The surface of maltose O-acetyltransferase from Streptococcus mitis covered by this nanobody comprised the N-terminal segment, one face of a helix and the neighbouring loops.

Target sequence: MISEYQKMIAGEVYRPSDPELRALAQASRQKQSAFNKEEDPLKWAEIIKDWFGSTGQNLYINPRLVVNYGVNIHLGENFYSNWNLTMLDVCPIRIGDNAMIGPNCQFLTPLHPLDPQERNSASLLLSEIISGLEEVSLSFLE

Starting nanobody sequence: DVQLQESGGGLVQAGGSLRLSCAASGSISDFEAMGWWRQAPGKEREFVARIMRNGNTYLADSVKGRFTISIDSAENTLALQMNRLKPEDTAVYYCFADRNERYWGQGTQVTVSS

Backbone model:
Amino acid sequence: MISEYQKMIAGEVYRPSDPELRALAQASRQKQSAFNKEEDPLKWAEIIKDWFGSTGQNLYINPRLVVNYGVNIHLGENFYSNWNLTMLDVCPIRIGDNAMIGPNCQFLTPLHPLDPQERNSASLLLSEIISGLEEVSLSFLE
Amino acid sequence: DVQLQESGGGLVQAGGSLRLSCAASGSISDFEAMGWWRQAPGKEREFVARIMRNGNTYLADSVKGRFTISIDSAENTLALQMNRLKPEDTAVYYCFADRNERYWGQGTQVTVSS
């Protein structure tokens, strides 16, 4: 049987109201809030490493950070990002080694149809891009 | 095909502890995630806990602070440590493992008496 999590990351129709997905989303909101409130730069990478699907070493991300889940984000070695990074990781986001991301960059996975009864929960269907995007190399299979 | 076997269920008094185990055929490192759902009589299945390949854990609000999910790589088993058990924790507990799809164990009964 395929789970709602597996449907979500595969870009298929899924139910965001699934109890497991709600637990993942709630954990992400808590991690995101903690990261964005943390003033000690030495603790920023620790929060990300305890949150994202995978990372390399020498990680540096400047707050503010906005993500959907975090667990679907996979970063390579020596990842650097300036302020206001947005990563909408309903589907997996994979970024290779030595990425240097400028301010106000957005990484947006494809939005996919929600279950029709969930459609009127506009926050799930209105994940829109408002700011510019810096070019980044993404490895889908590597 | 993936085979999952739960063990460790039983009868326990409220306030007590139990440790559930789930043994998998093949290497646990091959799964993206493992975890537990439960189903009480007359109720829908309820998410309990999930552990990702990277070791990150996620628990339902109803069990946070009381339950701990872990993987023992040496024994190739998933564990659920359940402390401060309450009668409302009474359910059949199902292990799951995610790879190409979600695989389920057959369940183990946990009964918490008043």

Residues are numbered sequentially along each chain, not by an antibody scheme. All structures and outcomes described here were computed, and none was checked by experiment.

## Candidate 1: Asp98→Glu

Asp98→Glu, in the nanobody's CDR3, was predicted to improve binding over the starting design. The aspartate had sat near the like charge of target Glu20. Glutamate remained near that charge but added a hydrogen bond to target Ser3, probably through its longer reach. Elsewhere, nanobody Trp37 traded packing against target Pro19 for a hydrogen bond to Glu20. This candidate became the current lead.

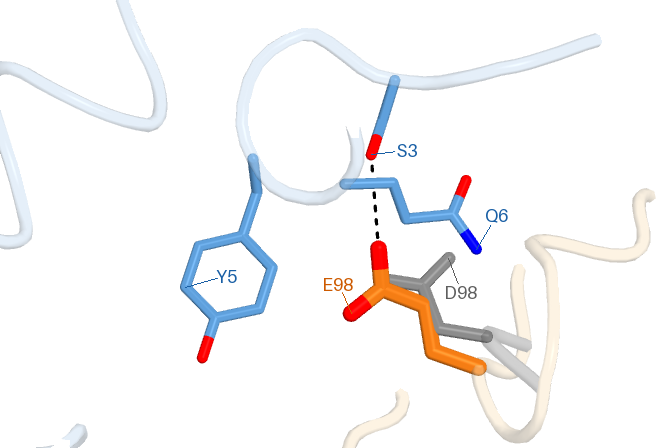
Asp98→Glu beside target Ser3, Tyr5 and Gln6, with the old side chain gray, the new one orange and target residues blue. Throughout, dashed lines are the polar contacts of just the one model drawn; only those that persist from model to model count as bonds in the text.

## Candidate 2: Glu98→Ser

Glu98→Ser seemed to hurt predicted binding severely, and the current lead stood. No reliable binding arrangement emerged, but serine may be too short to keep the hydrogen bond to target Ser3.

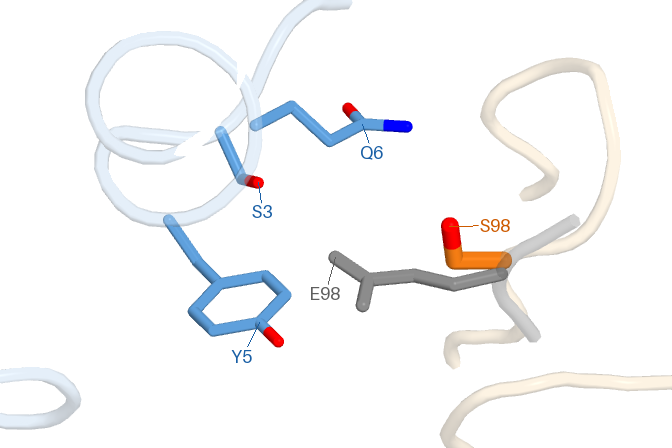
Glu98→Ser, superimposed on the earlier design's pose, beside target Ser3, Tyr5 and Gln6.

## Candidate 3: Tyr58→Phe

With Tyr58→Phe, in CDR2, computed binding came out about equal to that of the current lead. Both rings lay against target Ala23, Leu24 and Ala27, suggesting that this nonpolar patch had little use for the hydroxyl. The edit was not kept.

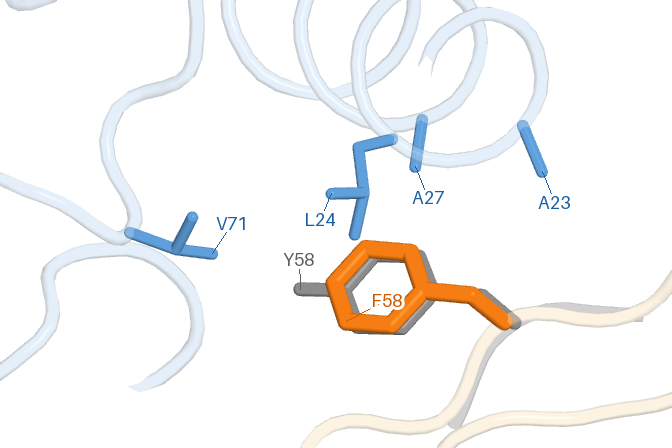
Tyr58→Phe beside target Ala23, Leu24, Ala27 and Val71.

## Candidate 4: Asn56→Lys, Glu98→Thr, Arg102→His

The variant combining Asn56→Lys in CDR2 with Glu98→Thr and Arg102→His in CDR3 was expected to bind far worse and was dropped. It could not be placed on the target with confidence. In the current lead, Asn56 had hydrogen-bonded to the backbone of target Asp50, Glu98 had bonded to target Ser3, and Arg102 had formed a salt bridge with target Glu20. No single edit could be blamed.

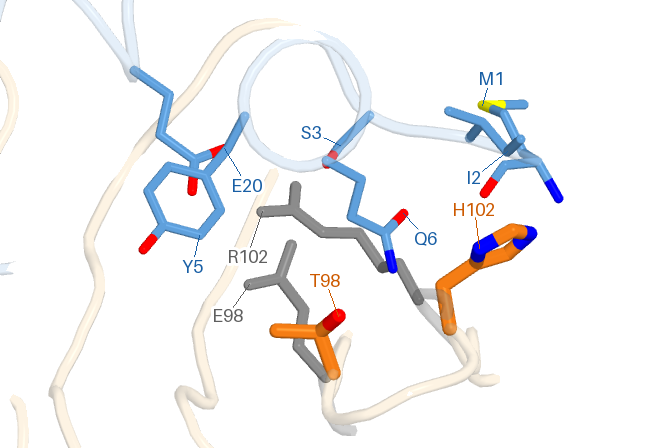
Arg102→His and Glu98→Thr, superimposed on the earlier design's pose, near target Met1, Ser3 and Glu20.

## Candidate 5: Glu98→Asn

Glu98→Asn amounted to a large predicted loss for binding and was rejected. The complex became uncertain. Asparagine can form hydrogen bonds but, like aspartate and serine, is shorter than glutamate, which again pointed to reach toward target Ser3.

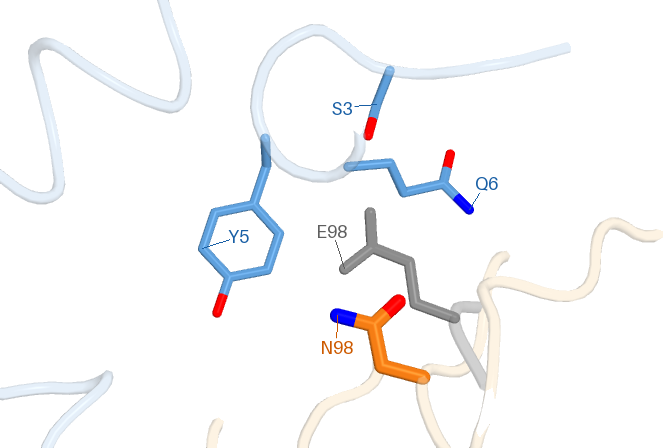
Glu98→Asn beside target Ser3, Tyr5 and Gln6.

## Candidate 6: Glu101→Thr

Applied to the current lead, Glu101→Thr in CDR3 was neutral for modelled binding. Glutamate had only grazed target Gln6, whereas threonine hydrogen-bonded to the backbone of target Met1. The new bond brought no evident benefit, and the edit was set aside.

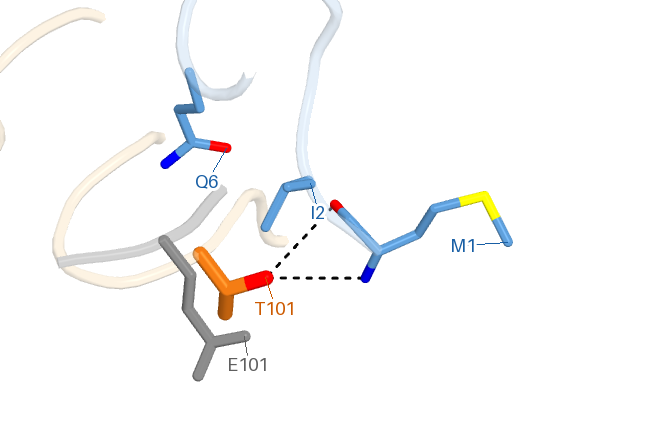
Glu101→Thr beside target Met1, Ile2 and Gln6.

## Candidate 7: Arg102→Asn

Arg102→Asn sharply reduced predicted binding relative to the current lead and was discarded. Arginine had rested against target Ser3 and paired with Glu20. The variant had no dependable placement, plausibly because a short, neutral amide cannot supply a salt bridge.

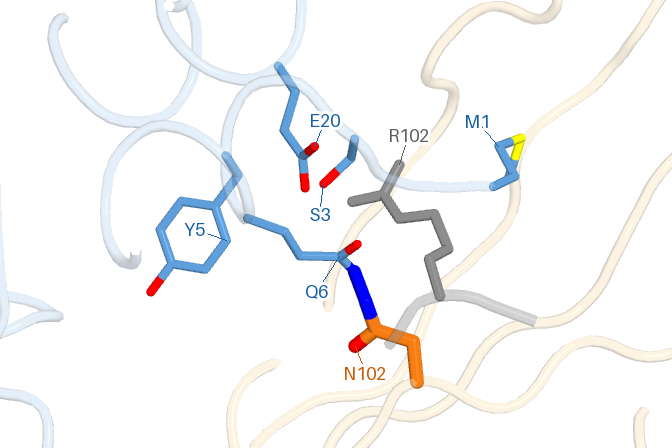
Arg102→Asn near target Met1, Ser3 and Glu20.

## Candidate 8: Asn56→Arg, Phe96→Trp, Arg102→Leu

Together, Asn56→Arg, Phe96→Trp and Arg102→Leu appeared to damage computed binding badly, and none was kept. The interface could not be modelled reliably. Leucine cannot pair with the charge of target Glu20, which might suffice as an explanation, although the larger side chains at nanobody positions 56 and 96 could also have contributed.

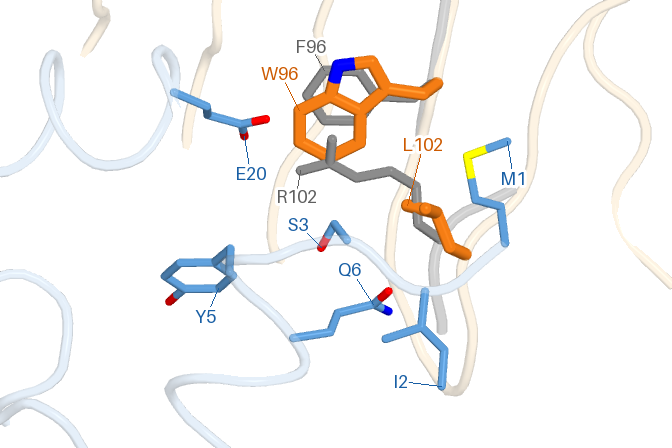
Arg102→Leu and Phe96→Trp, superimposed on the earlier design's pose, near target Ser3, Tyr5 and Glu20.

## Candidate 9: Arg102→Gly

With Arg102→Gly, predicted binding came out far weaker, so the current lead remained. No trustworthy complex formed. Glycine offers no side chain to target Ser3 or Glu20 and may also have loosened CDR3.

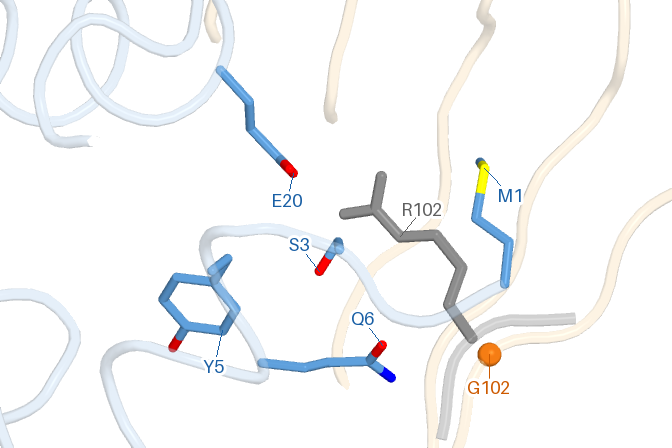
Arg102→Gly near target Ser3, Gln6 and Glu20.

## Candidate 10: Phe96→Pro

The Phe96→Pro variant, altered at the base of CDR3, was predicted to bind better. Phenylalanine had only brushed target Glu20, and proline made no persistent target contact, so direct contacts did not explain the gain.

Proline restricts the backbone and may have repositioned its neighbours. Nanobody Met52 now packed against target Tyr5, nanobody Glu101 bonded to the backbone of target Met1, and nanobody Trp37 exchanged its hydrogen bond to target Glu20 for packing. The current lead now carried Pro96 and Glu98.

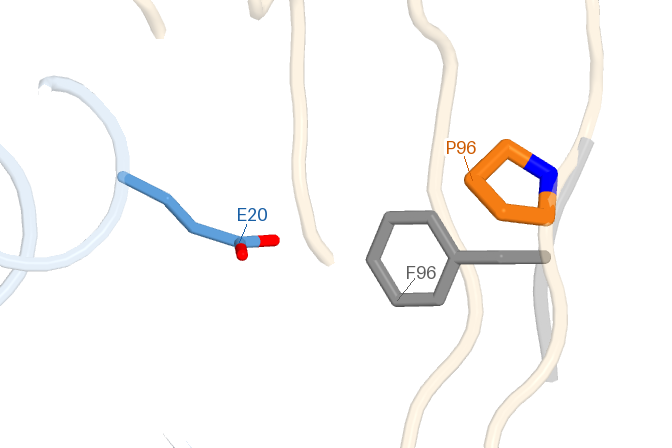
Phe96→Pro near target Glu20.

## Candidate 11: Arg50→His

Arg50→His, in CDR2, represented a heavy loss for modelled binding and was rejected. Arginine had packed against target Tyr5 and Glu20 and formed a salt bridge with the latter. The variant's position was unresolved; histidine, shorter and mostly uncharged, probably could not fill that role.

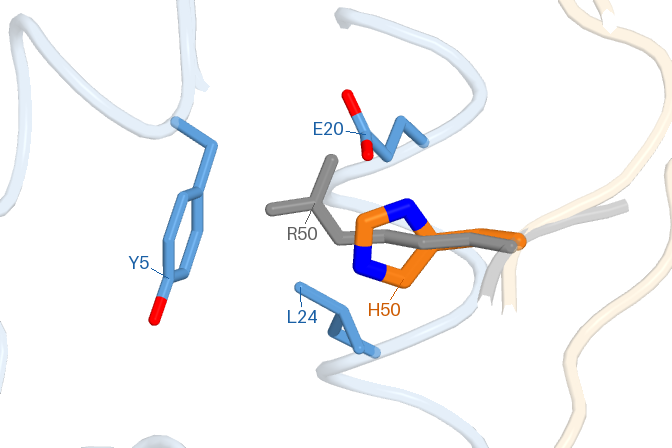
Arg50→His near target Tyr5, Glu20 and Leu24.

## Candidate 12: Asn56→Arg

Introduced into the current lead, Asn56→Arg left predicted binding about the same and was not retained. Asparagine had by now been bonding to the backbone of target Trp51. Arginine instead bonded to the backbone of target Lys49, Asp50 and Phe52, while nanobody Asn54 lost its bond to Phe52. That loss, and the cost of ordering a flexible side chain, may have offset the new bonds.

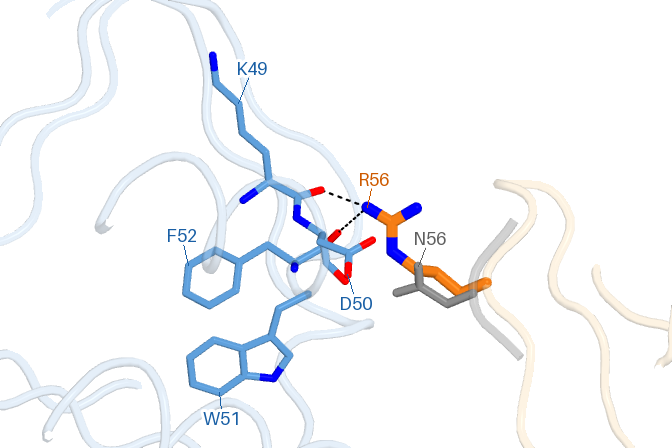
Asn56→Arg beside target Lys49, Asp50, Trp51 and Phe52.

## Candidate 13: Arg50→Lys, Tyr58→Leu, Glu101→Asp

The joint effect of Arg50→Lys, Tyr58→Leu and Glu101→Asp was to reduce computed binding greatly, and the set was dropped. No convincing complex emerged. Lysine kept the charge that had faced target Glu20 but lacked arginine's broad guanidinium group. Leucine removed the ring from the target helix, and aspartate shortened the side chain beside target Met1 and Ile2. These effects could not be separated.

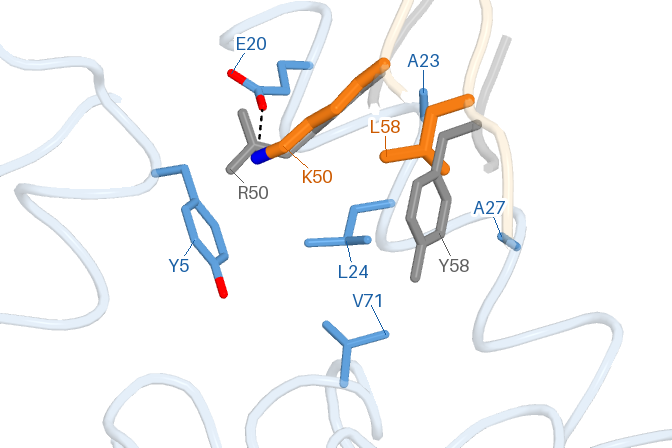
Tyr58→Leu and Arg50→Lys near target Tyr5, Glu20, Ala23, Leu24 and Ala27.

## Candidate 14: Asn54→Asp

Asn54→Asp, in CDR2, seemed to hurt predicted binding and was not kept. Asparagine had hydrogen-bonded to the backbone of target Phe52 and Gly53, whereas aspartate merely lay against Gly53. This loop probably called for a hydrogen-bond donor, which a carboxylate lacks.

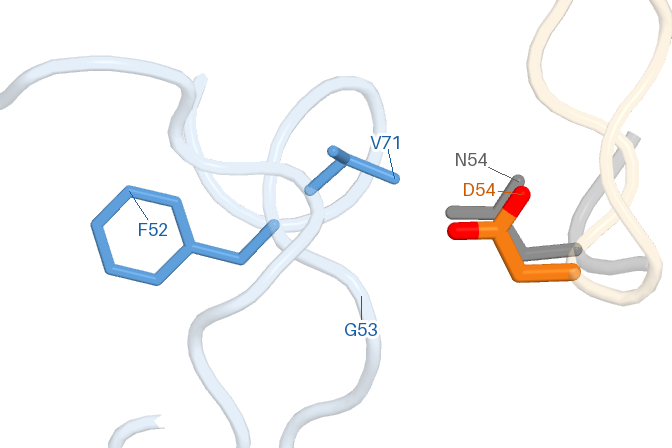
Asn54→Asp beside target Phe52, Gly53 and Val71.

## Candidate 15: Asn54→Arg, Asn56→Phe, Leu59→Gln

With Asn54→Arg, Asn56→Phe and Leu59→Gln, all in CDR2, modelled binding came out stronger than for the current lead. Arg54, still a donor, bonded to the backbone of target Trp51 and Phe52. Phe56 gave up a backbone hydrogen bond and settled among target Leu24, Ala27, Lys31, Trp51 and Val71, a largely nonpolar site suited to a ring. Gln59, like the leucine before it, scarcely met target Ala23.

Elsewhere, nanobody Glu98 gained a bond to the backbone of target Ser3 and no longer lay close to target Glu20, to which nanobody Trp37 bonded again. No edit could take sole credit, and all three entered the current lead.

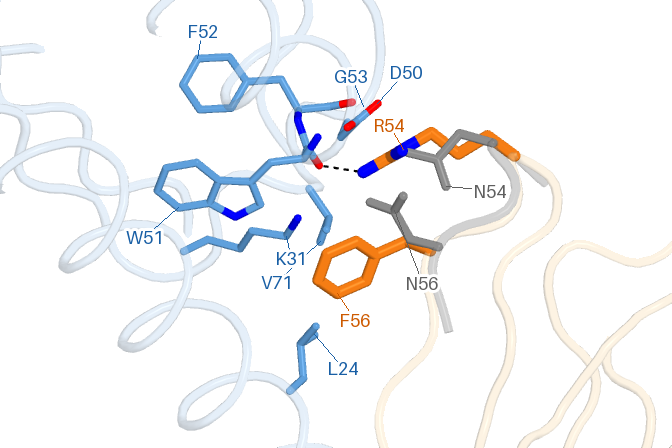
Asn56→Phe and Asn54→Arg among target Leu24, Lys31, Trp51, Phe52, Gly53 and Val71.

## Candidate 16: Phe56→Arg

Applied to the current lead, Phe56→Arg was predicted to disfavor binding. Arginine bonded to the backbone of target Lys49, Asp50 and Phe52 and still touched Trp51, but abandoned Leu24, Ala27, Lys31 and Val71. Nanobody Glu98 also lay near the charge of target Glu20 again. Nonpolar packing at position 56 appeared more valuable than the polar bonds, and Phe56 stayed.

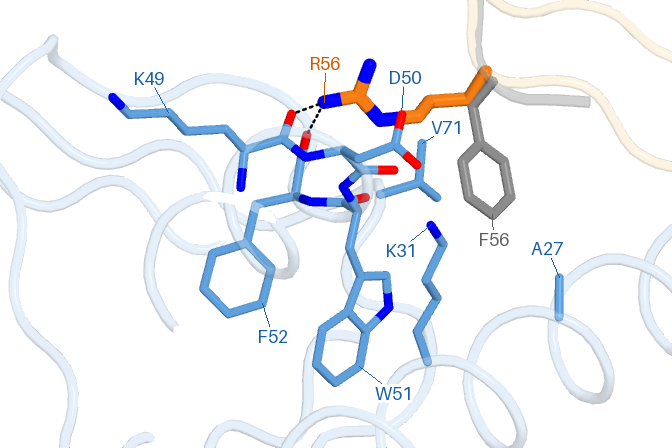
Phe56→Arg near target Lys31, Lys49, Asp50, Trp51 and Phe52.

## The resulting design

The best design was candidate 15, carrying Asn54→Arg, Asn56→Phe, Leu59→Gln, Phe96→Pro and Asp98→Glu. It was predicted to bind far better than the starting nanobody, through a confidently modelled interface.

Final sequence: DVQLQESGGGLVQAGGSLRLSCAASGSISDFEAMGWWRQAPGKEREFVARIMRRGFTYQADSVKGRFTISIDSAENTLALQMNRLKPEDTAVYYCPAERNERYWGQGTQVTVSS

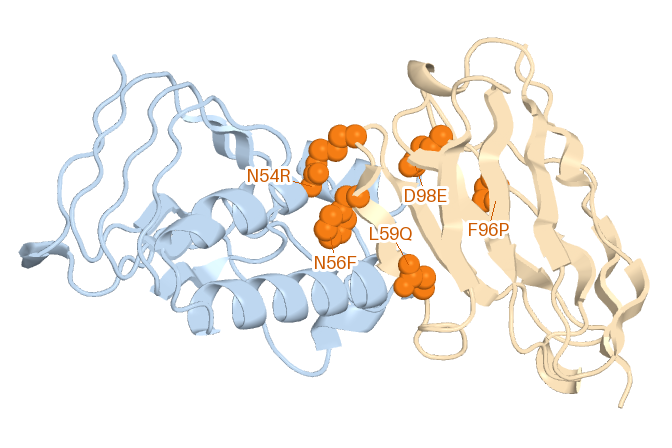
The final complex, with the target pale blue, the nanobody pale orange and side chains that differ from the start as orange spheres.

The predictions favored a binder with arginines at positions 50 and 102, both paired with target Glu20, and a glutamate at 98 long enough to reach target Ser3. Along the target's nonpolar helix face, they favored aromatic rings: phenylalanine at binder position 56 and tyrosine or phenylalanine at 58. A hydrogen-bond donor at binder position 54 suited the backbone around target Phe52, proline at 96 appeared to help indirectly, and position 101 tolerated threonine. The changes to avoid were replacing either salt-bridging arginine, shortening residue 98, placing a carboxylate at 54 and trading the ring at 56 for arginine.